# Shaping a minibinder around a target phenylalanine

A phenylalanine stands out from one of the target's helices, and side chains from two binder helices close around it. The target is a SpoVT-AbrB domain-containing protein from Phycisphaerae, and our design is a 93-residue minibinder.

The target sequence: MKFFGEFKGQLIDPKGRLTIPKSLRAKLNDPEGDPQIFLQTYDTGILWIFTQSKLQSDVQQIDAAKDTHLELENYYRTLHPVSLDSQGRLLIPSLLRESVATGNKVHVIGAGEYIKLDFQSDVDELHFAKEFRDKVDQMEQRRKAVDF

The starting binder: SKNYTPDQKELLAFVIEKMLEVMEAAQQNEEYDPEDRKTQKKMAKKIMKKLLKIVEKEGKKKGLDPEFIKDILDIGQNNSYEQLQKILEELKQ

Here is the predicted structure of the unmutated complex.
């Protein structure tokens, strides 16, 4: 058991960076090993973050299960090696972000062997820009109807 | 205490509502580590700045009154969460 706590409403910056909460960040840096971390696609709006040790355990379980070349290939396709920058920020690759995120908010949840990212539907720049344009267009249409 | 048209009130209220949604995340986490709270406030400011740049860019493209655009930017840049809530309440009366 390695990751604990729930950190609701964490923000992703405009470049797609998420700052990992301090307590979880400290546990991502394993002082006894290469602290390589992985971002895994799991479900609609859900990503997982975990370390090499969970990857090795998962691979061992898949290998033990029978003839599993396709299962291992499929498992590896869900993985994206990532790193934290000097400020503890994780860049979520744009393709993954487009597939899971509809806004700027994510619930960050310590779930034992992994950190769960639960993306929320909220304000994002593209949706805001569209709604703003639509409202201005509605204002102009109403003005033309009166001034006609 | 400016005299906005009903359409201007609606657009300003829309912008303020979106800014409050962004700021609310930073407000909710009082129990978090001070570093995490400070980080979330900085992140909220970055997002709000981007939203205001969108207002300016798209407003100019659409020919929105330049003085009204300036008002939106000033309100968004210069008011706290609580001040924006009060402005929003006044706009909806």
């Amino acid at each position: 058991m390695k990751f604990f706590g729930e950190f609701k409403g964490q923000l992703i910056d405009p470049k797609g960076r998420l700052t990992i909460p301090k307590s979880l960040r400290a546990k991502l840096n394993d002082p006894e090993g290469d602290p390589q971390i992985f971002l895994q696609t799991y479900d609609t709006g859900i990503l997982w973050i975990f370390t090499q040790s969970k990857l090795q355990s998962d691979v061992q379980q898949i290998d033990a299960a029978k003839d599993t070349h396709l299962e291992l290939e499929n498992y590896y396709r869900t993985l994206h090696p990532v790193s934290l920058d000097s400020q503890g920020r994780l860049l979520i690759p744009s393709l993954l972000r487009e597939s899971v995120a509809t806004g700027n908010k994510v619930h960050v949840i310590g779930a034992g062997e992994y950190i769960k990212l639960d993306f929320q539907s909220d304000v994002d720049e593209l949706h805001f820009a569209k709604e703003f344009r639509d409202k201005v267009d509605q204002m102009e249409q109403r003005r033309k109807a009166v001034d006609f | 205490s400016k005299n906005y048209t009903p359409d201007q009130k609606e657009l300003l209220a829309f912008v303020i509502e979106k800014m409050l949604e962004v700021m609310e995340a930073a407000q909710q986490n009082e129990e978090y580590d001070p570093e995490d709270r400070k980080t979330q406030k900085k992140m909220a400011k970055k997002i709000m700045k981007k939203l205001l740049k969108i207002v300016e860019k798209e407003g100019k493209k659409k020919g929105l009154d330049p003085e009204f655009i300036k008002d939106i930017l000033d309100i968004g840049q210069n008011n706290s969460y609580e001040q924006l809530q009060k402005i929003l309440e006044e706009l909806k009366q």

Every structure here is computed, and every verdict on binding is a prediction drawn from a modelled interface, not a measurement.

That phenylalanine is target F132. With target F128, V136 and M139, it forms a hydrophobic face with a charged rim. Beyond it, the binder's connecting loop and the start of its second helix meet the target's N-terminal region. Each variant changes the running best, which begins as the starting binder.

## The connecting loop and its two helices

We begin with D33E, in the binder's loop, and predicted binding is reduced. The longer acid makes a salt bridge with target K22, which the aspartate only grazes. But binder Y32 loses its packing against target F7 and its hydrogen bond to the target K8 backbone, so the bridge may cost more than it returns.

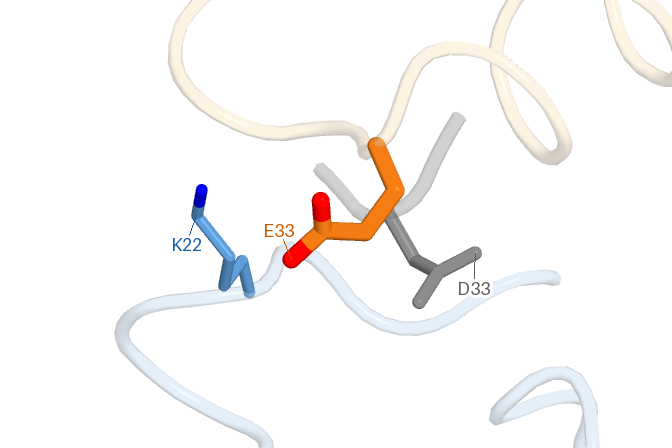
D33E beside target K22, with the old binder laid onto the new pose, the old side chain gray, the new one orange and the target blue. Throughout, dashed lines are the polar contacts of just the one model drawn; the text follows the consensus of the predictions, so the two can differ.

With E21S, in the first helix, predicted binding is essentially unchanged. Serine retains the backbone hydrogen bond with target K105 and adds hydrogen bonds to target K105 and D122. These bring no evident advantage, and we keep the glutamate.

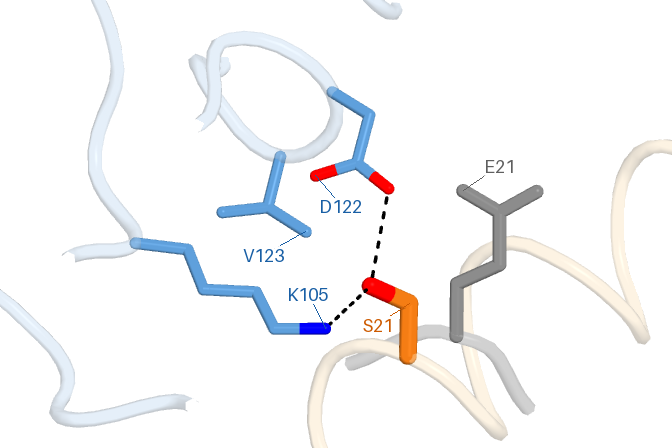
E21S with target K105, D122 and V123.

Next, A25Y/E35Q/I54A alters both helices, and the modelled interaction gets much weaker. No reliable pose emerges, so we can only ask what the old residues do. Binder A25 rests on target L11, E35 pairs with target R25, and I54 lies against target E125, F128 and A129. Crowding, lost charge and lost packing are all possible causes.

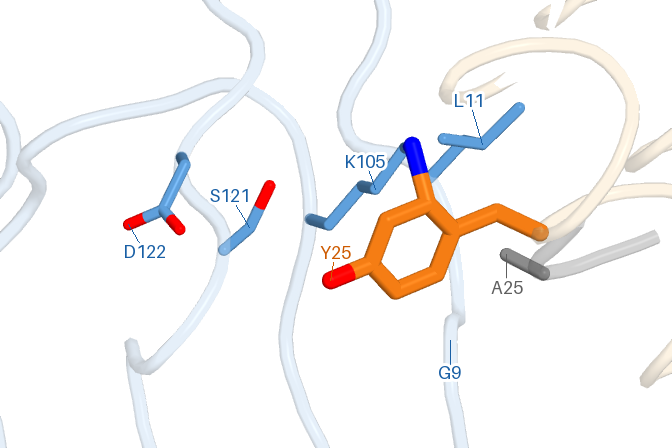
A25Y with target G9, L11, K105, S121 and D122.

The variant V55L, in the second helix, is predicted to bind more weakly. Both side chains contact target F128 and F132, so the contacts leave this unexplained. Perhaps the compact valine fits better.

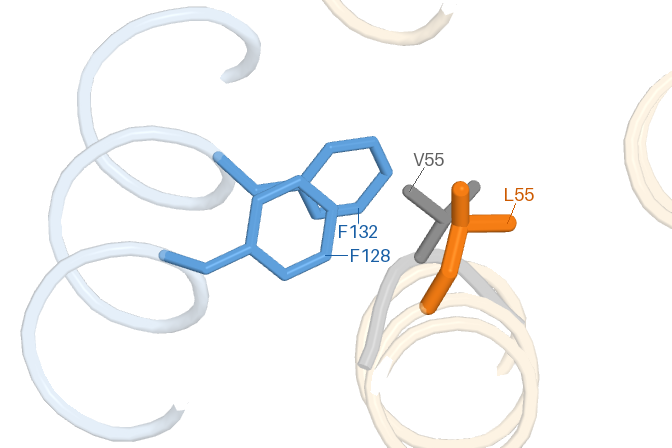
V55L with target F128 and F132.

Now take F14M/D36Y/Q40W, for which predicted binding is reduced. Methionine keeps the partners of binder F14 on the hydrophobic face, but the pose shifts. Early in the second helix, position 36 gives up its hydrogen bond to the target K22 backbone, and position 40 trades hydrogen bonds with target Q10 and L11 for packing alone. We cannot single out one culprit.

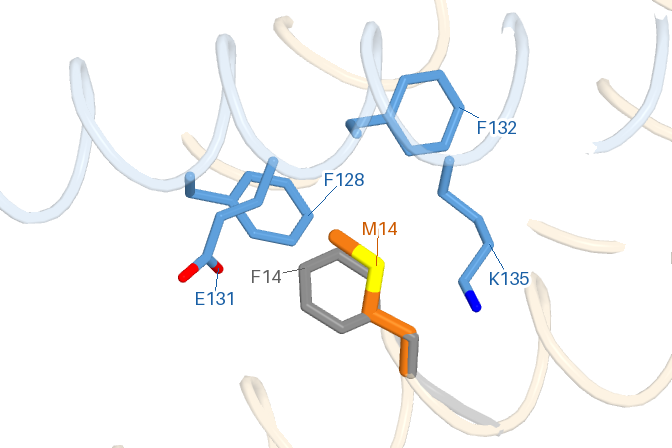
F14M with target F128, E131, F132 and K135, the old binder laid onto the new pose.

V15W/N29W/K62N makes the modelled interaction far weaker, and the binder cannot be placed with confidence. In the running best, V15 sits against target F132, loop residue N29 skims the target, and K62 pairs with target D137. A tryptophan may be too large, or the salt bridge may be missed.

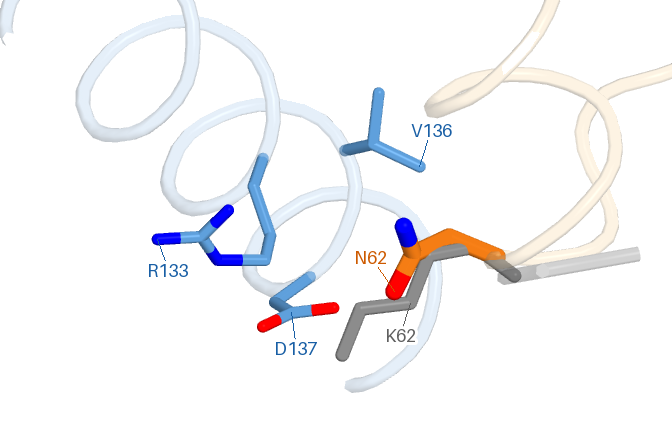
K62N with target R133, V136 and D137.

Y32N/D33A/L64E changes only loop residues, and predicted binding falls sharply. Asparagine reproduces neither the tyrosine's packing on target F7 nor its hydrogen bond to target K8, although A33 now reaches that ring. Meanwhile, E64 puts a charge against hydrophobic target V136. Either effect could contribute.

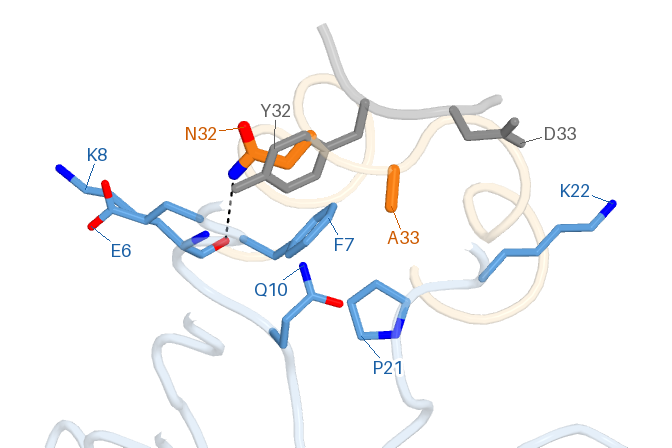
Y32N/D33A with target E6, F7, K8, Q10, P21 and K22.

## Along the second helix

K50L leaves predicted binding about where it was. Leucine stays against target E125 and also reaches target P14, while binder E21 loses its backbone hydrogen bond with target K105. The effects may offset each other, and the lysine stays.

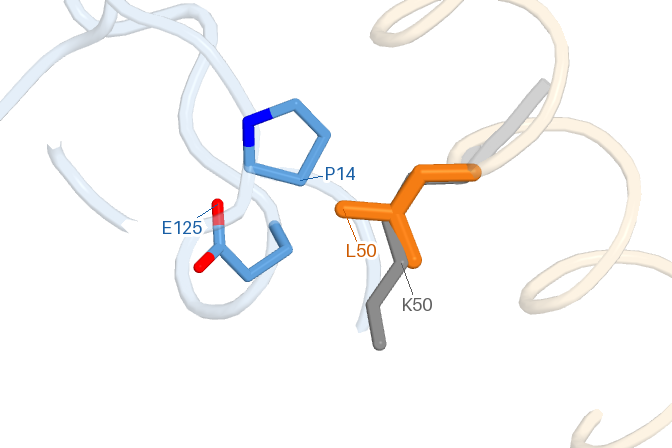
K50L with target P14 and E125.

What about Q40R? The modelled interaction gets weaker. Arginine still hydrogen-bonds to target Q10, but it lacks the glutamine's packing there and its hydrogen bond to the target L11 backbone. Binder Y32 also lets go of target F7 and K8.

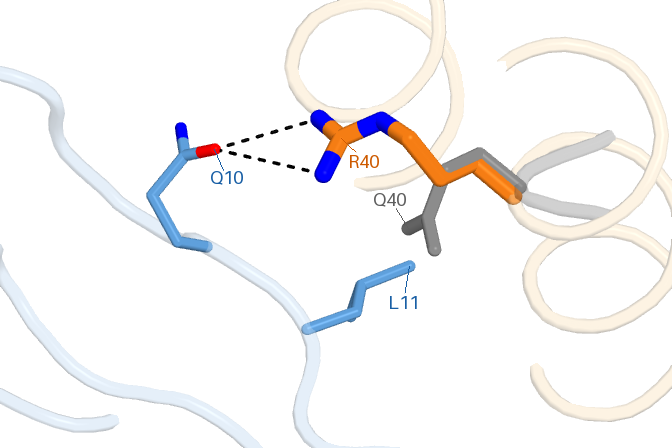
Q40R with target Q10 and L11, the old binder laid onto the new pose.

For G59Y, predicted binding holds roughly level. Where glycine hardly reaches target F132, the tyrosine lies against both that residue and target M139, though binder K62 stops packing on target R133. Covering more hydrophobic surface is not automatically a gain, and the glycine remains.

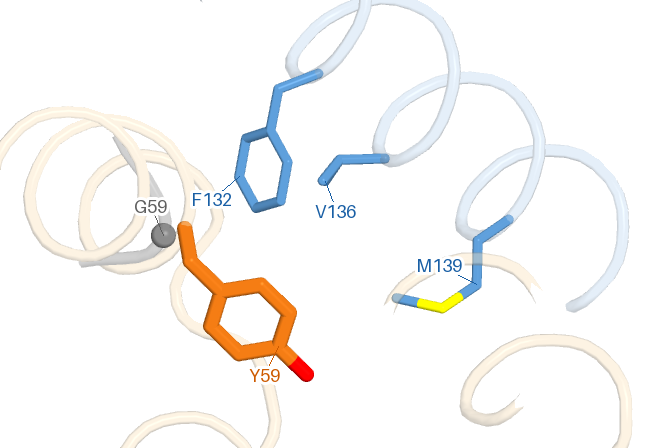
G59Y with target F132, V136 and M139.

With Q40M, the design is predicted to bind more weakly. Methionine is close to glutamine in size, but has no amide and only brushes target Q10 and L11. Tryptophan, arginine and methionine all lose the hydrogen bond to the target L11 backbone, and each variant also dislodges binder Y32 from target F7. That suggests the glutamine helps hold this end in register.

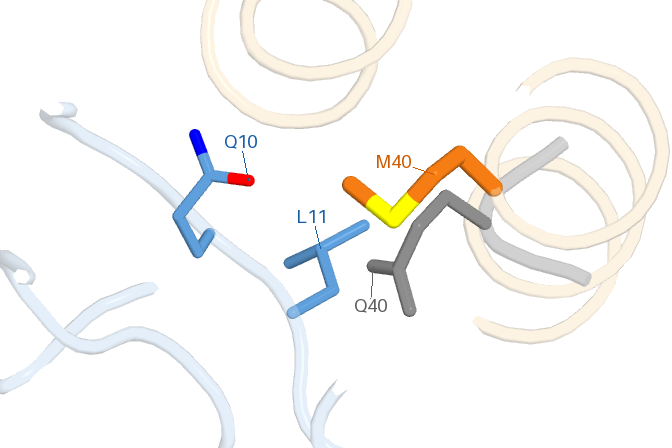
Q40M with target Q10 and L11, the old binder laid onto the new pose.

Now E58A, for which predicted binding is improved. The glutamate packs against target F132 and R133 and forms a salt bridge with the arginine; alanine keeps only the ring contact. Why might giving up a salt bridge help? Burying a carboxylate beside an aromatic ring costs hydration, so a small nonpolar residue may suit this spot better. This variant becomes the running best.

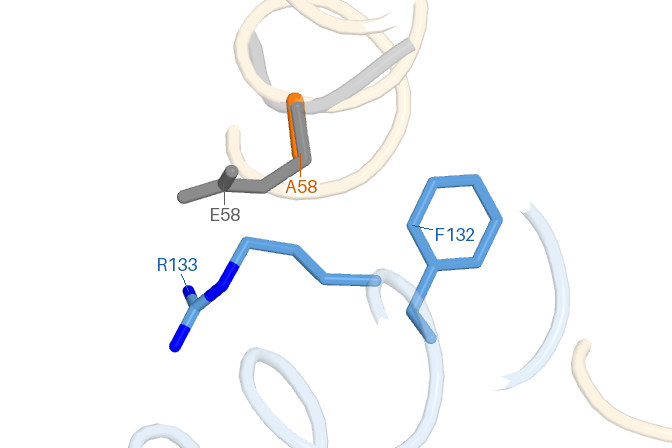
E58A with target F132 and R133.

On that background, K46R/V55W/G59L greatly weakens the modelled interaction. Arginine, like the lysine before it, pairs with target D13 while sitting near the positive target R17 and R89. L59 reaches target F132, but W55 and binder F14 both lose target F128. As with V55L, extra bulk at position 55 is a plausible problem, though it is not isolated here.

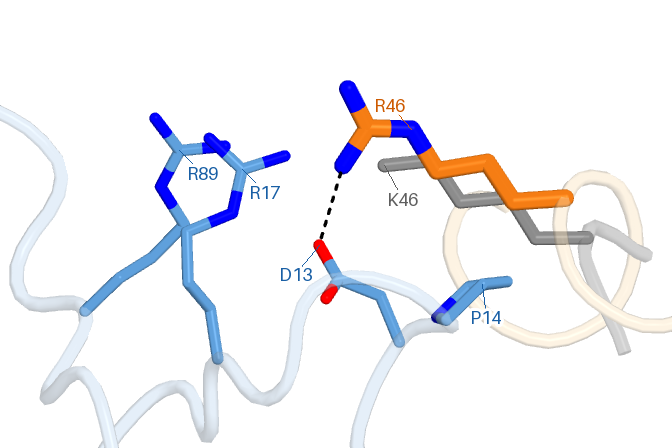
K46R with target D13, P14, R17 and R89.

## The middle of the interface and its flanks

A25V/A26L/L51Y is predicted to bind more tightly. In the first helix, A25 now only grazes target G9, whereas valine settles against target G9, Q10 and L11. Position 26 has no lasting target contact before or after. In the second helix, tyrosine keeps the leucine's packing on target E125 and F128, and adds packing on target D124 and a hydrogen bond to its backbone.

A ring tipped with a hydroxyl seems well suited to this boundary between hydrophobic helix and polar loop. Binder E21 also gains a hydrogen bond to target S121. The credit belongs to the changes as a set, and all three join E58A in the running best.

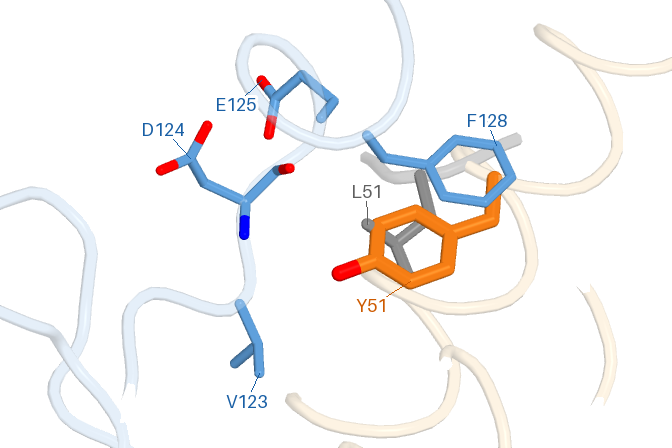
L51Y with target V123, D124, E125 and F128.

With E21Y/Y51R/K62R, predicted binding is greatly reduced. R51 pairs with target E125 but gives up the hydrogen bond to target D124. Y21 exchanges the glutamate's partners for target D122, and R62 keeps its bridge to target D137 while bringing positive charge near target R133. The pose shifts and binder E24 loses target K105, so the damage may be spread widely.

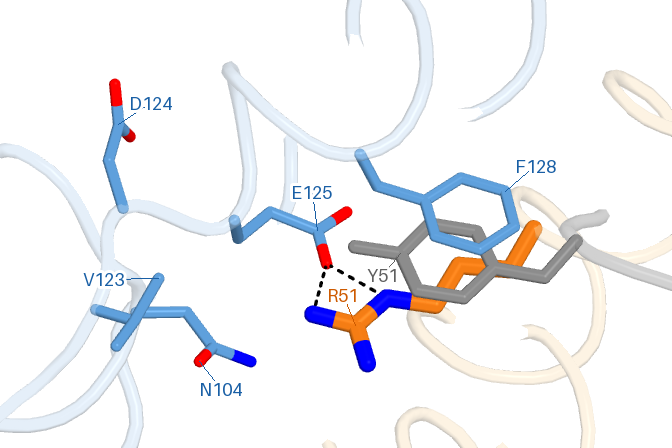
Y51R with target N104, V123, D124, E125 and F128.

We return to D33E, and on this background the modelled interaction gets much weaker. Here the aspartate already forms a salt bridge with target K22; glutamate keeps the packing but loses the bridge. Farther off, binder E21 loses its hydrogen bond to target S121, and V25 leaves target G9. In both backgrounds, the extra methylene seems to disturb contacts beyond its own.

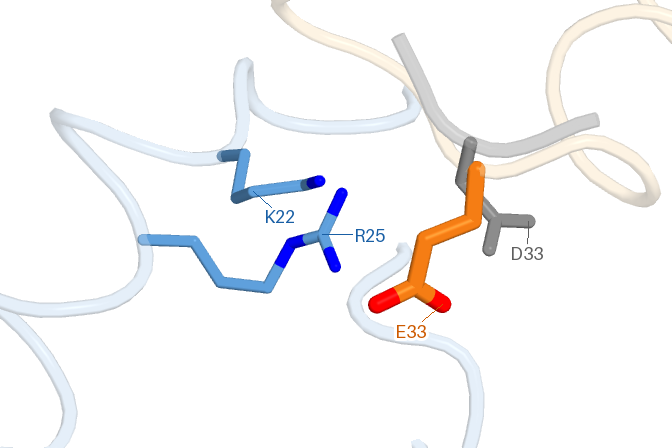
D33E with target K22 and R25, the old binder laid onto the new pose.

L11Q/F14W/L64I is predicted to bind far more weakly. In the first helix, glutamine keeps target F132 and M139 but loses the leucine's contacts with target K135 and V136. W14 retains the phenylalanine's partners, and loop residue I64 adds target F132. A polar amide on this hydrophobic face is a reasonable suspect, although the larger ring or the isoleucine could also contribute.

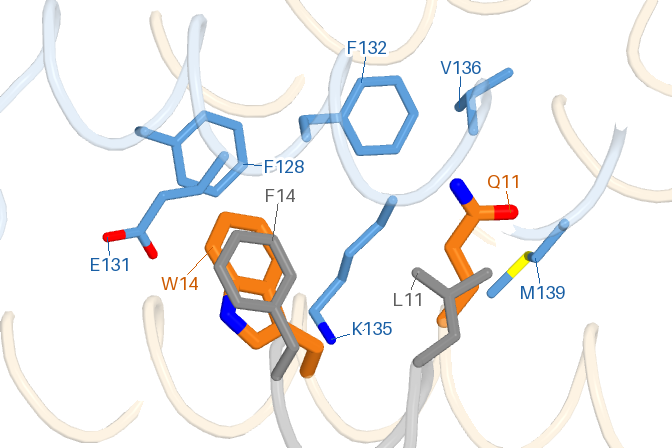
L11Q/F14W with target F128, E131, F132, K135, V136 and M139.

## The whole interface

The overall best design carries A25V/A26L/L51Y/E58A. It is predicted to bind far more tightly than the starting binder, and its interface is modelled with confidence.

Its sequence: SKNYTPDQKELLAFVIEKMLEVMEVLQQNEEYDPEDRKTQKKMAKKIMKKYLKIVEKAGKKKGLDPEFIKDILDIGQNNSYEQLQKILEELKQ

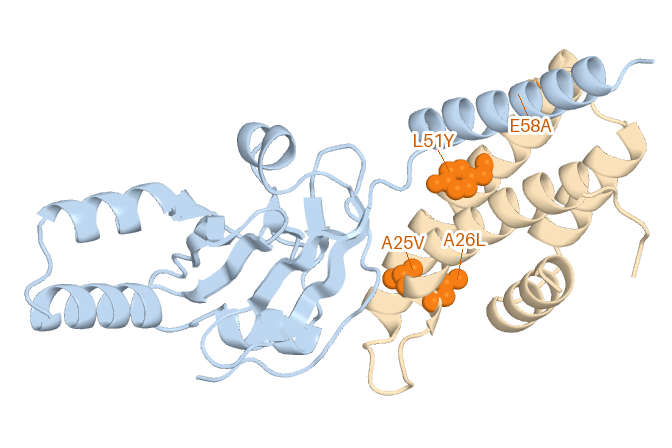
The final complex, with the target pale blue, the binder pale orange and the side chains of A25V/A26L/L51Y/E58A as orange spheres.

So what does this target want? The predictions favor a closely fitted hydrophobic surface around target F128 and F132, supplied by binder L11, F14, V15, I54 and V55, with a small alanine at 58. At the rim, the models pair binder D7 and E10 with the target's positive charges, and binder K18 and K62 with its acids.

In the middle, the predictions favor binder V25 and Y51, introduced together with L26: a compact hydrophobic side chain against the target's N-terminal loop, and an aromatic one that can hydrogen-bond to backbone. At the far end, they favor glutamine at binder position 40 and the short acid at 33, with Y32 lying against target F7.

They argue against lengthening binder D33, replacing Q40 or enlarging V55. Less certainly, since those changes come in groups, they discourage new polar or very bulky residues on the hydrophobic face. Above all, they favor preserving the fit of the whole interface over adding any one salt bridge or hydrogen bond.